# Designing a minibinder against a Vibrio N-acetyltransferase

A phenylalanine on a strand of this Vibrio N-acetyltransferase offered its aromatic ring to the binder, near a helical surface mixing hydrophobic and acidic side chains. The binder was a 64-residue miniprotein.

Target sequence: MYEIRKAKNSDYEFLFELKKSAEFEPIKAVFGWDESVQREIHRNEWDEEKPTIIEVDGVAVGSYLMQFHSEHIYFGRFFLLPEYQGKGIGSQVLKVVITIAEQKSLPIKLCYLQGNRVGQLYKRLGFEVIGQDEQFVHMLKPRL

Starting binder: MLTKRQRIKRKLLRVYRRIKGEEVEDISVDDVDPEEVLASVPKDDPEAKQPVRYMIAFLKKEDQ

Predicted complex (target, then binder):
């Protein structure tokens, strides 16, 4: 159903609009939205590390990031365009990420904004809340 | 009661102290530089980087 590829320079603007489509409402509610500040964050994240692109029929529709650290894997920047949500794509992607973590015997850490429904998906796939505050939920999937 | 801005600045300071330890133990909440906090976050702690970036975004928006 979907394919993945590495991000390339032409994905920069798509990835900003993708993040905005996914996180505008939670960011507005929790922090307030400022376009120029969010573009600065996007540039810094892009310069630090490029995410994986999720494609359907050759069209970029989503992203995620896996960062491999000595004691854990960090999972982030996980977004899908609205028209591709609710089709099982996110679950399939996350199951692959989980399989990779199991092969490496590493736990997975992630963070999402309060009010984001993605937390339900993470919980169904065995992630546990390890901390939270007014703005963020932090989760861990323990190593096998 | 503390404002949201004050709570966020206190969270930034807690992150900074956790990372830097003794070097910044005496820094007041009003003297913390959010960009220095972000720069100090280790690569191995990306979980802290995302919240710090959003907190910086909030503080910059409040300055408008």
């Amino acid at each position: 159903m979907y394919e993945i590829r590495k991000a390339k320079n032409s994905d920069y603007e798509f990835l900003f609009e993708l993040k905005k489509s996914a996180e505008f409402e939670p960011i507005k509610a929790v922090f307030g939205w400022d376009e120029s500040v969010q573009r600065e964050i996007h540039r810094n994240e892009w310069d630090e590390e490029k995410p994986t692109i999720i494609e359907v029929d050759g069209v970029a529709v989503g992203s995620y990031l896996m960062q491999f650290h000595s004691e854990h894997i960090y999972f982030g920047r996980f977004f899908l365009l609205p028209e591709y949500q609710g089709k099982g794509i996110g679950s399939q992607v996350l199951k692959v990420v989980i399989t990779i973590a199991e092969q490496k015997s590493l736990p997975i850490k992630l963070c999402y904004l309060q009010g984001n429904r993605v937390g339900q998906l993470y919980k169904r796939l065995g992630f546990e809340v390890i901390g939270q505050d007014e703005q963020f939920v932090h989760m861990l999937k323990p190593r096998l | 009661m503390l404002t949201k801005r004050q709570r966020i600045k206190r969270k930034l300071l807690r992150v900074y102290r956790r990372i830097k330890g003794e070097e910044v133990e005496d820094i007041s909440v009003d003297d913390v530089d959010p960009e220095e906090v972000l720069a100090s976050v280790p690569k191995d702690d990306p979980e802290a980087k995302q919240p710090v970036r959003y907190m910086i975004a909030f503080l910059k928006k409040e300055d408008q």

All structures and outcomes here came from model predictions, not experiments. Each trial made substitutions in the best design so far, called the reference, and was compared with it.

## Trial 1: R7K/A57R

R7K/A57R likely made the binder looser than the reference. Binder R7, in helix 1, had formed a salt bridge with target E134, while A57, in helix 3, had rested against target V37. The variant had no reliable pose. Arginine may have crowded a site that suited alanine, but the two substitutions were not separated.

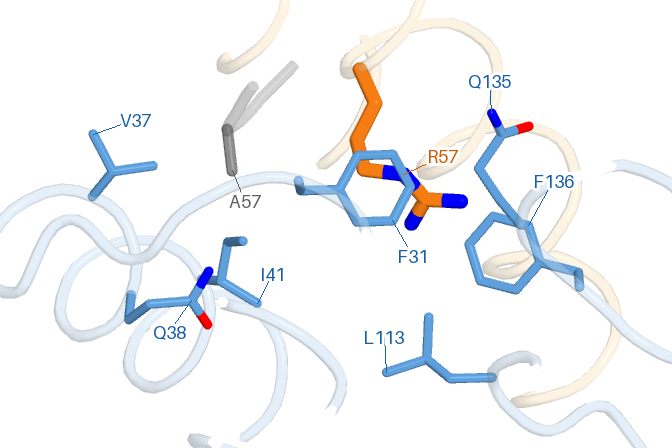
A57R overlaid on the reference pose near target V37, Q38 and I41, with the old side chain gray, the new one orange and target residues blue. Each close-up shows one of several predicted models, with close polar atoms joined by dashes; the text goes by what most predictions agree on, which may be fewer bonds.

## Trial 2: K43L/P46Q

K43L/P46Q was predicted to bind about as well as the reference. Binder loop residue K43 had grazed target H69, whereas leucine lay against target E48. In helix 3, glutamine kept proline's contact with target Y74 and exchanged H69 for Q67. The contacts shifted without evident benefit, and the reference stayed.

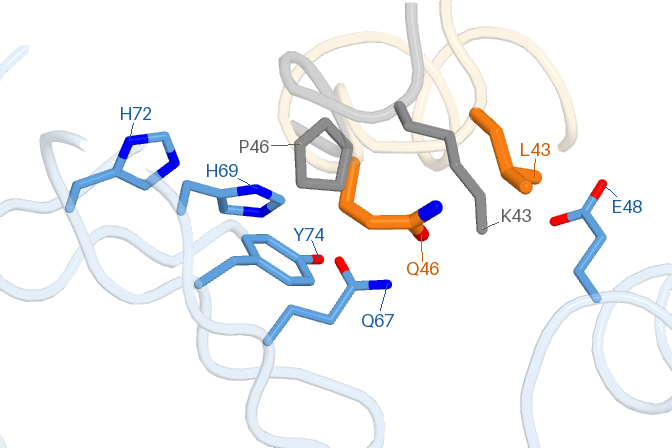
K43L/P46Q with target E48, Q67, H69 and Y74.

## Trial 3: Y54H/F58Q

In the modelled complex, Y54H/F58Q was predicted to bind less favorably than the reference. Binder Y54, in helix 3, had hydrogen-bonded to target K19 and E23 and packed against I27, F31 and F136. One turn along, binder F58 had also met target F31. No dependable pose emerged, plausibly because smaller, more polar side chains covered this hydrophobic patch poorly.

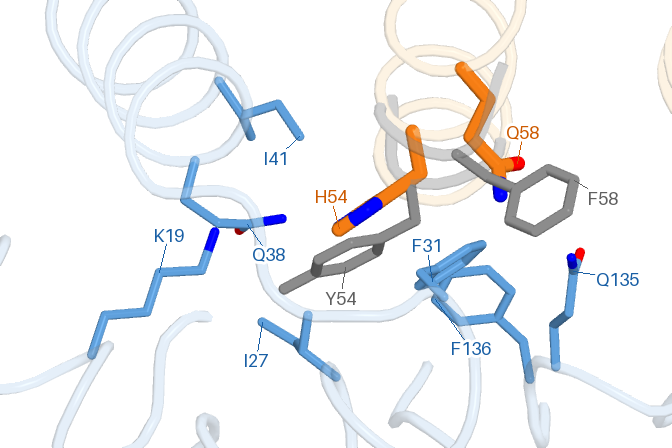
Y54H/F58Q with target K19, I27, F31 and F136.

## Trial 4: K61A

With K61A, binding was expected to stay level with the reference. Binder K61, late in helix 3, had lain against target G32 and D34, while alanine only brushed D34 and V37. The long side chain apparently contributed little, but removing it brought no gain, so lysine remained.

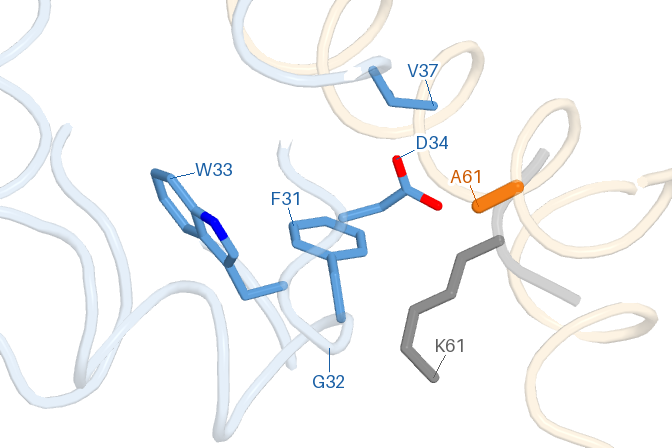
K61A with target G32, D34 and V37.

## Trial 5: K11M/F58L

For K11M/F58L, predicted affinity declined. Binder K11, in helix 1, had made a salt bridge to target D133 and a hydrogen bond to Q135, neither of which methionine could reproduce. Leucine also removed the binder ring that had met target F31. Either loss could explain why the variant could not be placed reliably.

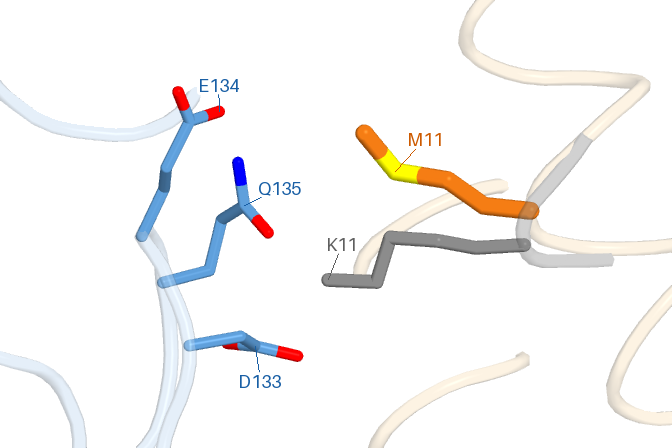
K11M overlaid on the reference pose beside target D133, E134 and Q135.

## Trial 6: R53H

R53H likely loosened binding relative to the reference. Binder R53, in helix 3, had packed against target E45 and paired with E48. Histidine is shorter and mostly neutral, so it probably served these acidic residues poorly. The variant's pose was uncertain.

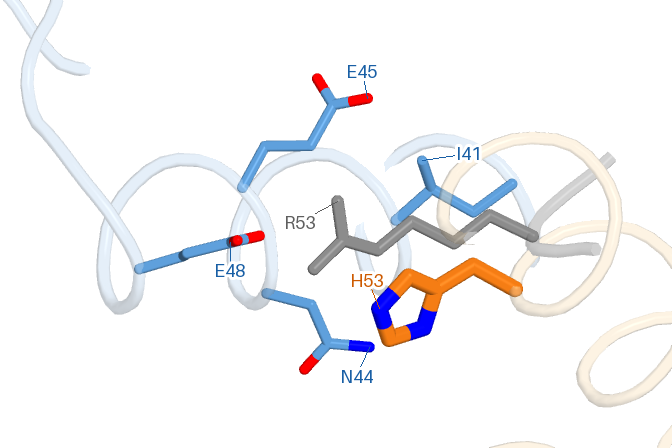
R53H with target E45 and E48.

## Trial 7: K60N

Set against the reference, K60N was predicted to bind more weakly. Binder K60, in helix 3, had formed a salt bridge with target E40. Asparagine lacks both the charge and the reach of lysine, which may be why no convincing pose was found.

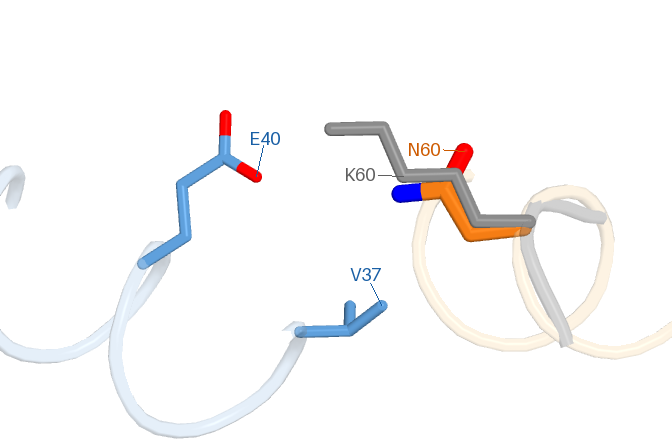
K60N overlaid on the reference pose near target V37 and E40.

## Trial 8: Q50V/F58Y

In complex with the target, Q50V/F58Y was computed to bind more favorably, and it became the reference. At binder position 50, in helix 3, a hydrogen bond to target Y74 gave way to packing against F136. Binder Y58 kept the contact with target F31, reached V37, and hydrogen-bonded to Q38 and the G32 backbone.

Meanwhile, helix 1 lost its K4 hydrogen bond to the target V30 backbone, its R7 salt bridge to target E134 and its I8 contact with target F31. The gains in helix 3 seemed to outweigh these losses, though neither substitution could be credited alone.

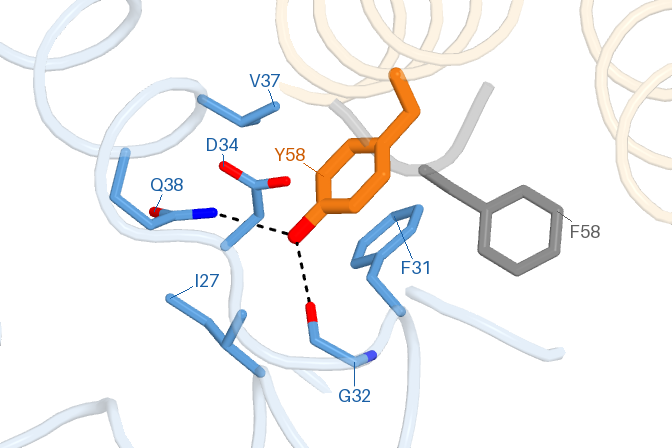
F58Y with target F31, G32, V37 and Q38.

## Trial 9: Y54D/K60R

With Y54D/K60R, binding was expected to fall far below the reference, and no trustworthy pose remained. Binder Y54 had hydrogen-bonded to target K19 and packed among I27, F31, I41 and F136, a poor setting for a small charged aspartate. Arginine preserved the charge that binder K60 had offered target E40, making Y54D the likelier cause.

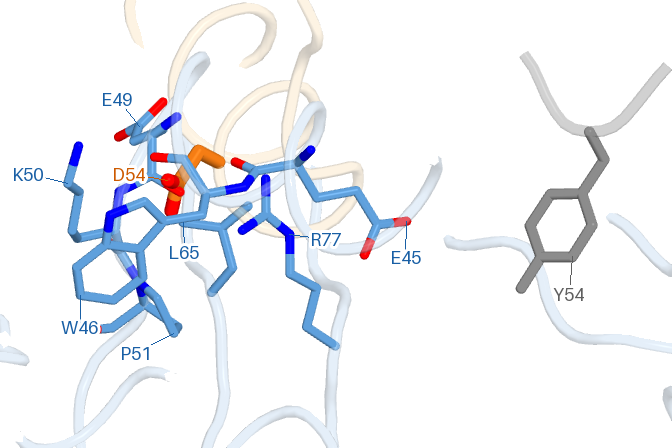
Y54D overlaid on the reference pose, with target E45, W46, E49 and R77.

## Trial 10: P51G/K60Q

For P51G/K60Q, predicted affinity probably declined. Binder P51, in helix 3, had packed against target F136, which glycine scarcely reached. Glutamine at binder position 60 lost the salt bridge to target E40 and found no lasting partner. A salt bridge between binder E47 and target K109 also disappeared.

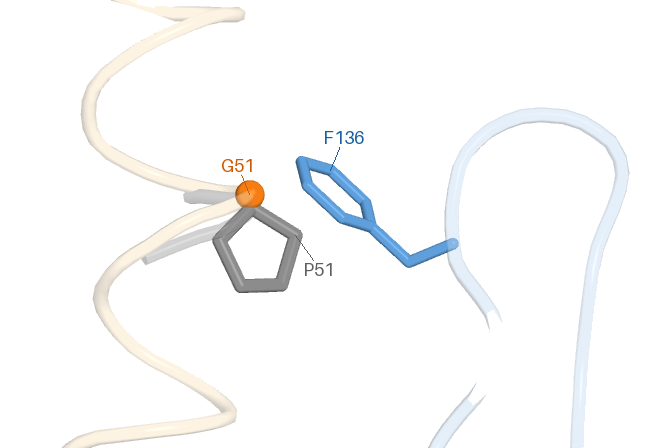
P51G with target F136.

## Trial 11: A57G

A57G likely made the binder far looser than the reference. Binder A57 now packed against target I41, and glycine left the pose unresolved. Losing the methyl group and stiffness in helix 3 might have mattered in this particular sequence.

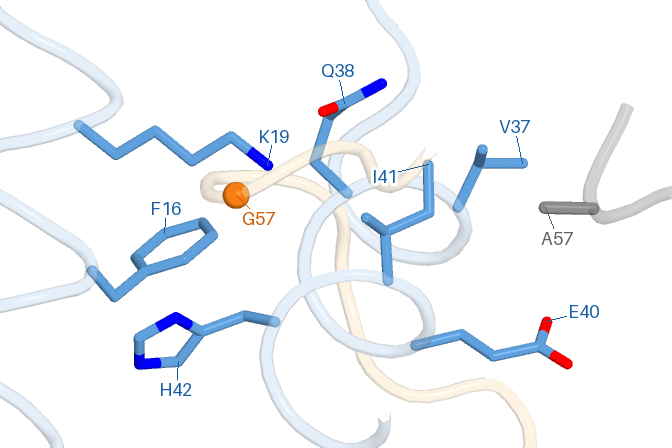
A57G overlaid on the reference pose near target V37, E40 and I41.

## Trial 12: R53K

Compared with the reference, R53K was predicted to bind far more weakly, with no reliable pose. Lysine kept the charge with which binder R53 had paired with target E48, so charge alone was apparently insufficient. Together with R53H, this suggested a need for arginine's reach and broad hydrogen-bonding guanidinium group.

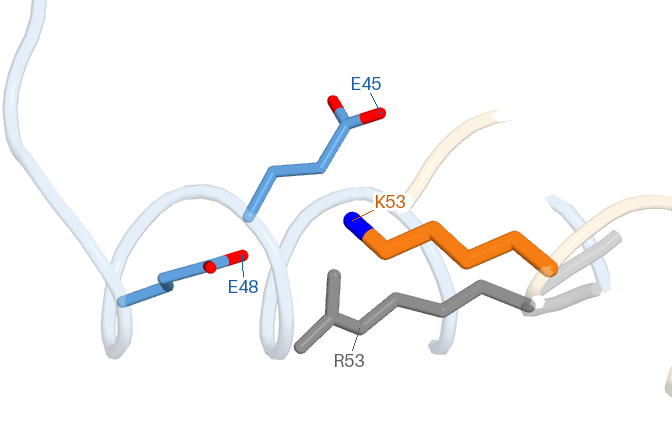
R53K overlaid on the reference pose beside target E45 and E48.

## Trial 13: P51V

In the modelled complex, P51V was predicted to bind far more favorably, and it became the reference. Valine packed against target F136, as proline had. Elsewhere, binder K11 regained its bonds to target D133 and Q135, and binder E47 came against target L110. Valine may have seated helix 3 better by restoring a backbone NH while keeping the hydrophobic bulk that glycine lacked.

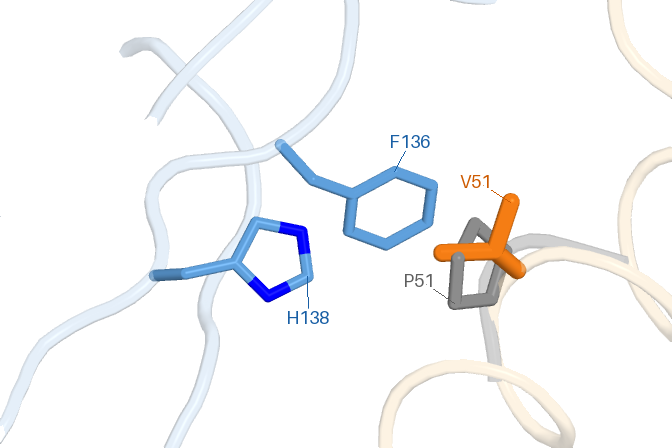
P51V with target F136 and H138.

## Trial 14: K43R/Y54K

With K43R/Y54K, binding was expected to drop steeply from the reference, and the pose became uncertain. Binder K43 had only skimmed target H69, but Y54 had packed against target F31, I41 and F136 and hydrogen-bonded to K19. Replacing that ring with a positive charge near another lysine was the more plausible cause.

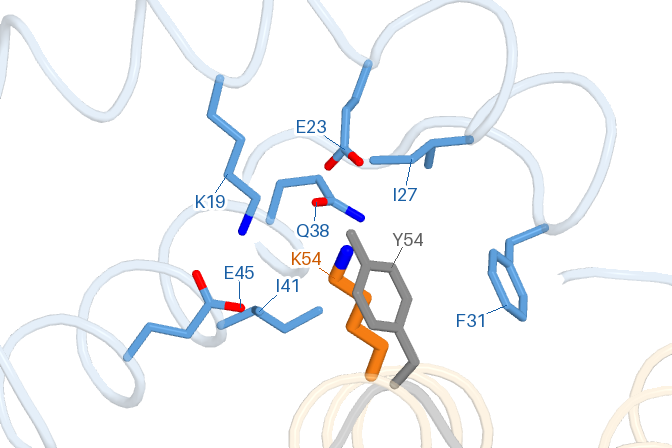
Y54K with target K19, F31 and I41.

## Trial 15: V50A

For V50A, predicted affinity declined sharply. Binder V50 had packed against target F136, whereas alanine held no steady contact. Binder E47 also lost its hydrogen bond to target H138, although binder M55 picked up target Q135. This lone substitution suggested that position 50 needed enough bulk to reach the ring.

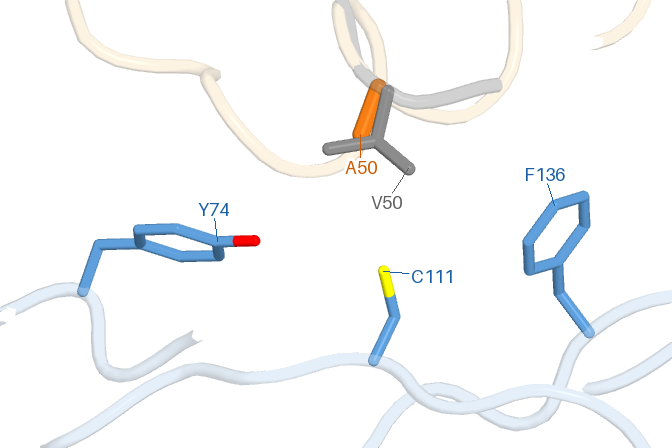
V50A with target Y74, C111 and F136.

## Trial 16: V15I/A57G

V15I/A57G likely made the binder tighter, and it became the reference. Binder position 15, in helix 1, had no lasting target contact with either side chain. Binder G57 gave up alanine's packing against target I41 and only grazed V37, while binder Y54 gained packing against target Q38 and Y58 against target D34.

A57G alone had fared far worse in trial 11, before P51V or V15I was present. Those substitutions may have let the helix settle closer with glycine, but the contacts did not establish why the outcome reversed.

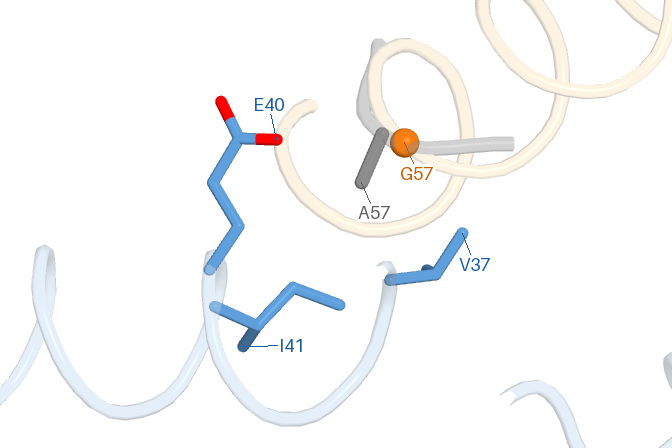
A57G with target V37, E40 and I41.

## Trial 17: K49R/Y58F

K49R/Y58F was predicted to bind about as well as the reference, which stayed. In helix 3, arginine kept binder K49's salt bridge to target E48. Binder F58 retained target F31 but lost tyrosine's contacts with G32, D34, V37 and Q38. Binder D44 and Y54 also lost hydrogen bonds to target H72 and Q38, respectively. Renewed contacts from binder K4 and R7 to target V30 and E134 may have compensated.

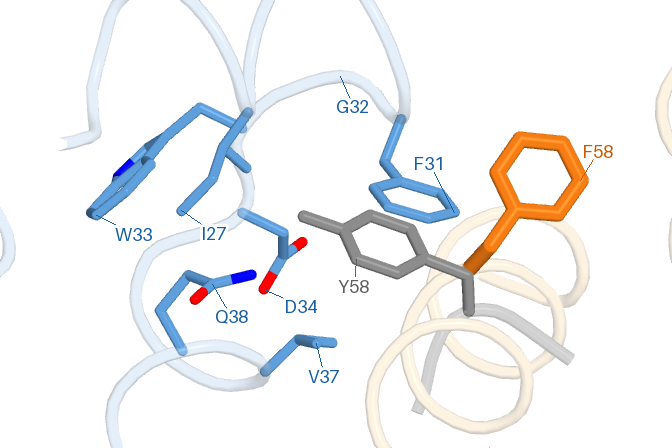
Y58F with target F31, G32, D34, V37 and Q38.

## What the target wanted from a binder

The best design carried V15I/Q50V/P51V/A57G/F58Y. It had a confidently modelled interface and was predicted to bind far better than the start.

Final binder: MLTKRQRIKRKLLRIYRRIKGEEVEDISVDDVDPEEVLASVPKDDPEAKVVVRYMIGYLKKEDQ

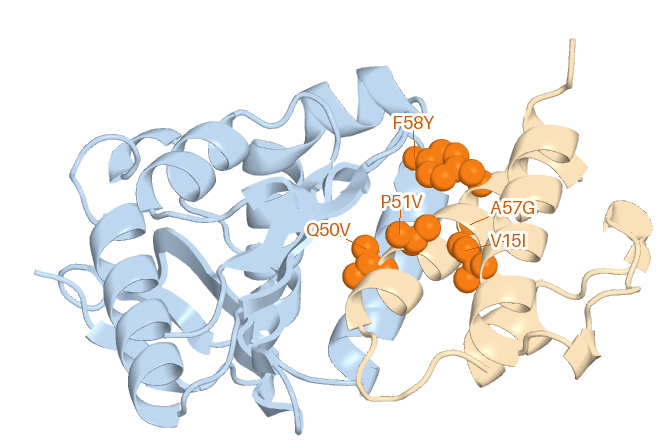
The whole final complex, with the target pale blue, the binder pale orange and side chains differing from the start as orange spheres.

Helix 3 carried most of the interface. The predictions favored valine at binder positions 50 and 51 against target F136, tyrosine at 54 between target F31 and F136, and an aromatic ring at 58 against target F31. Around that core, they favored binder R53 facing target E48 and K60 facing target E40. Binder K11 bonded to target D133 and Q135, and binder E47 to target H138, though neither was substituted alone.

The predictions argued against shrinking binder position 50, replacing R53 even with lysine, or removing the charge at 60. Every variant that replaced Y54 also fared worse, always alongside a second substitution. Positions 43, 46, 49 and 61 tolerated some change. Position 57 seemed to prefer a small residue, with glycine favored only in the design that also carried P51V and V15I.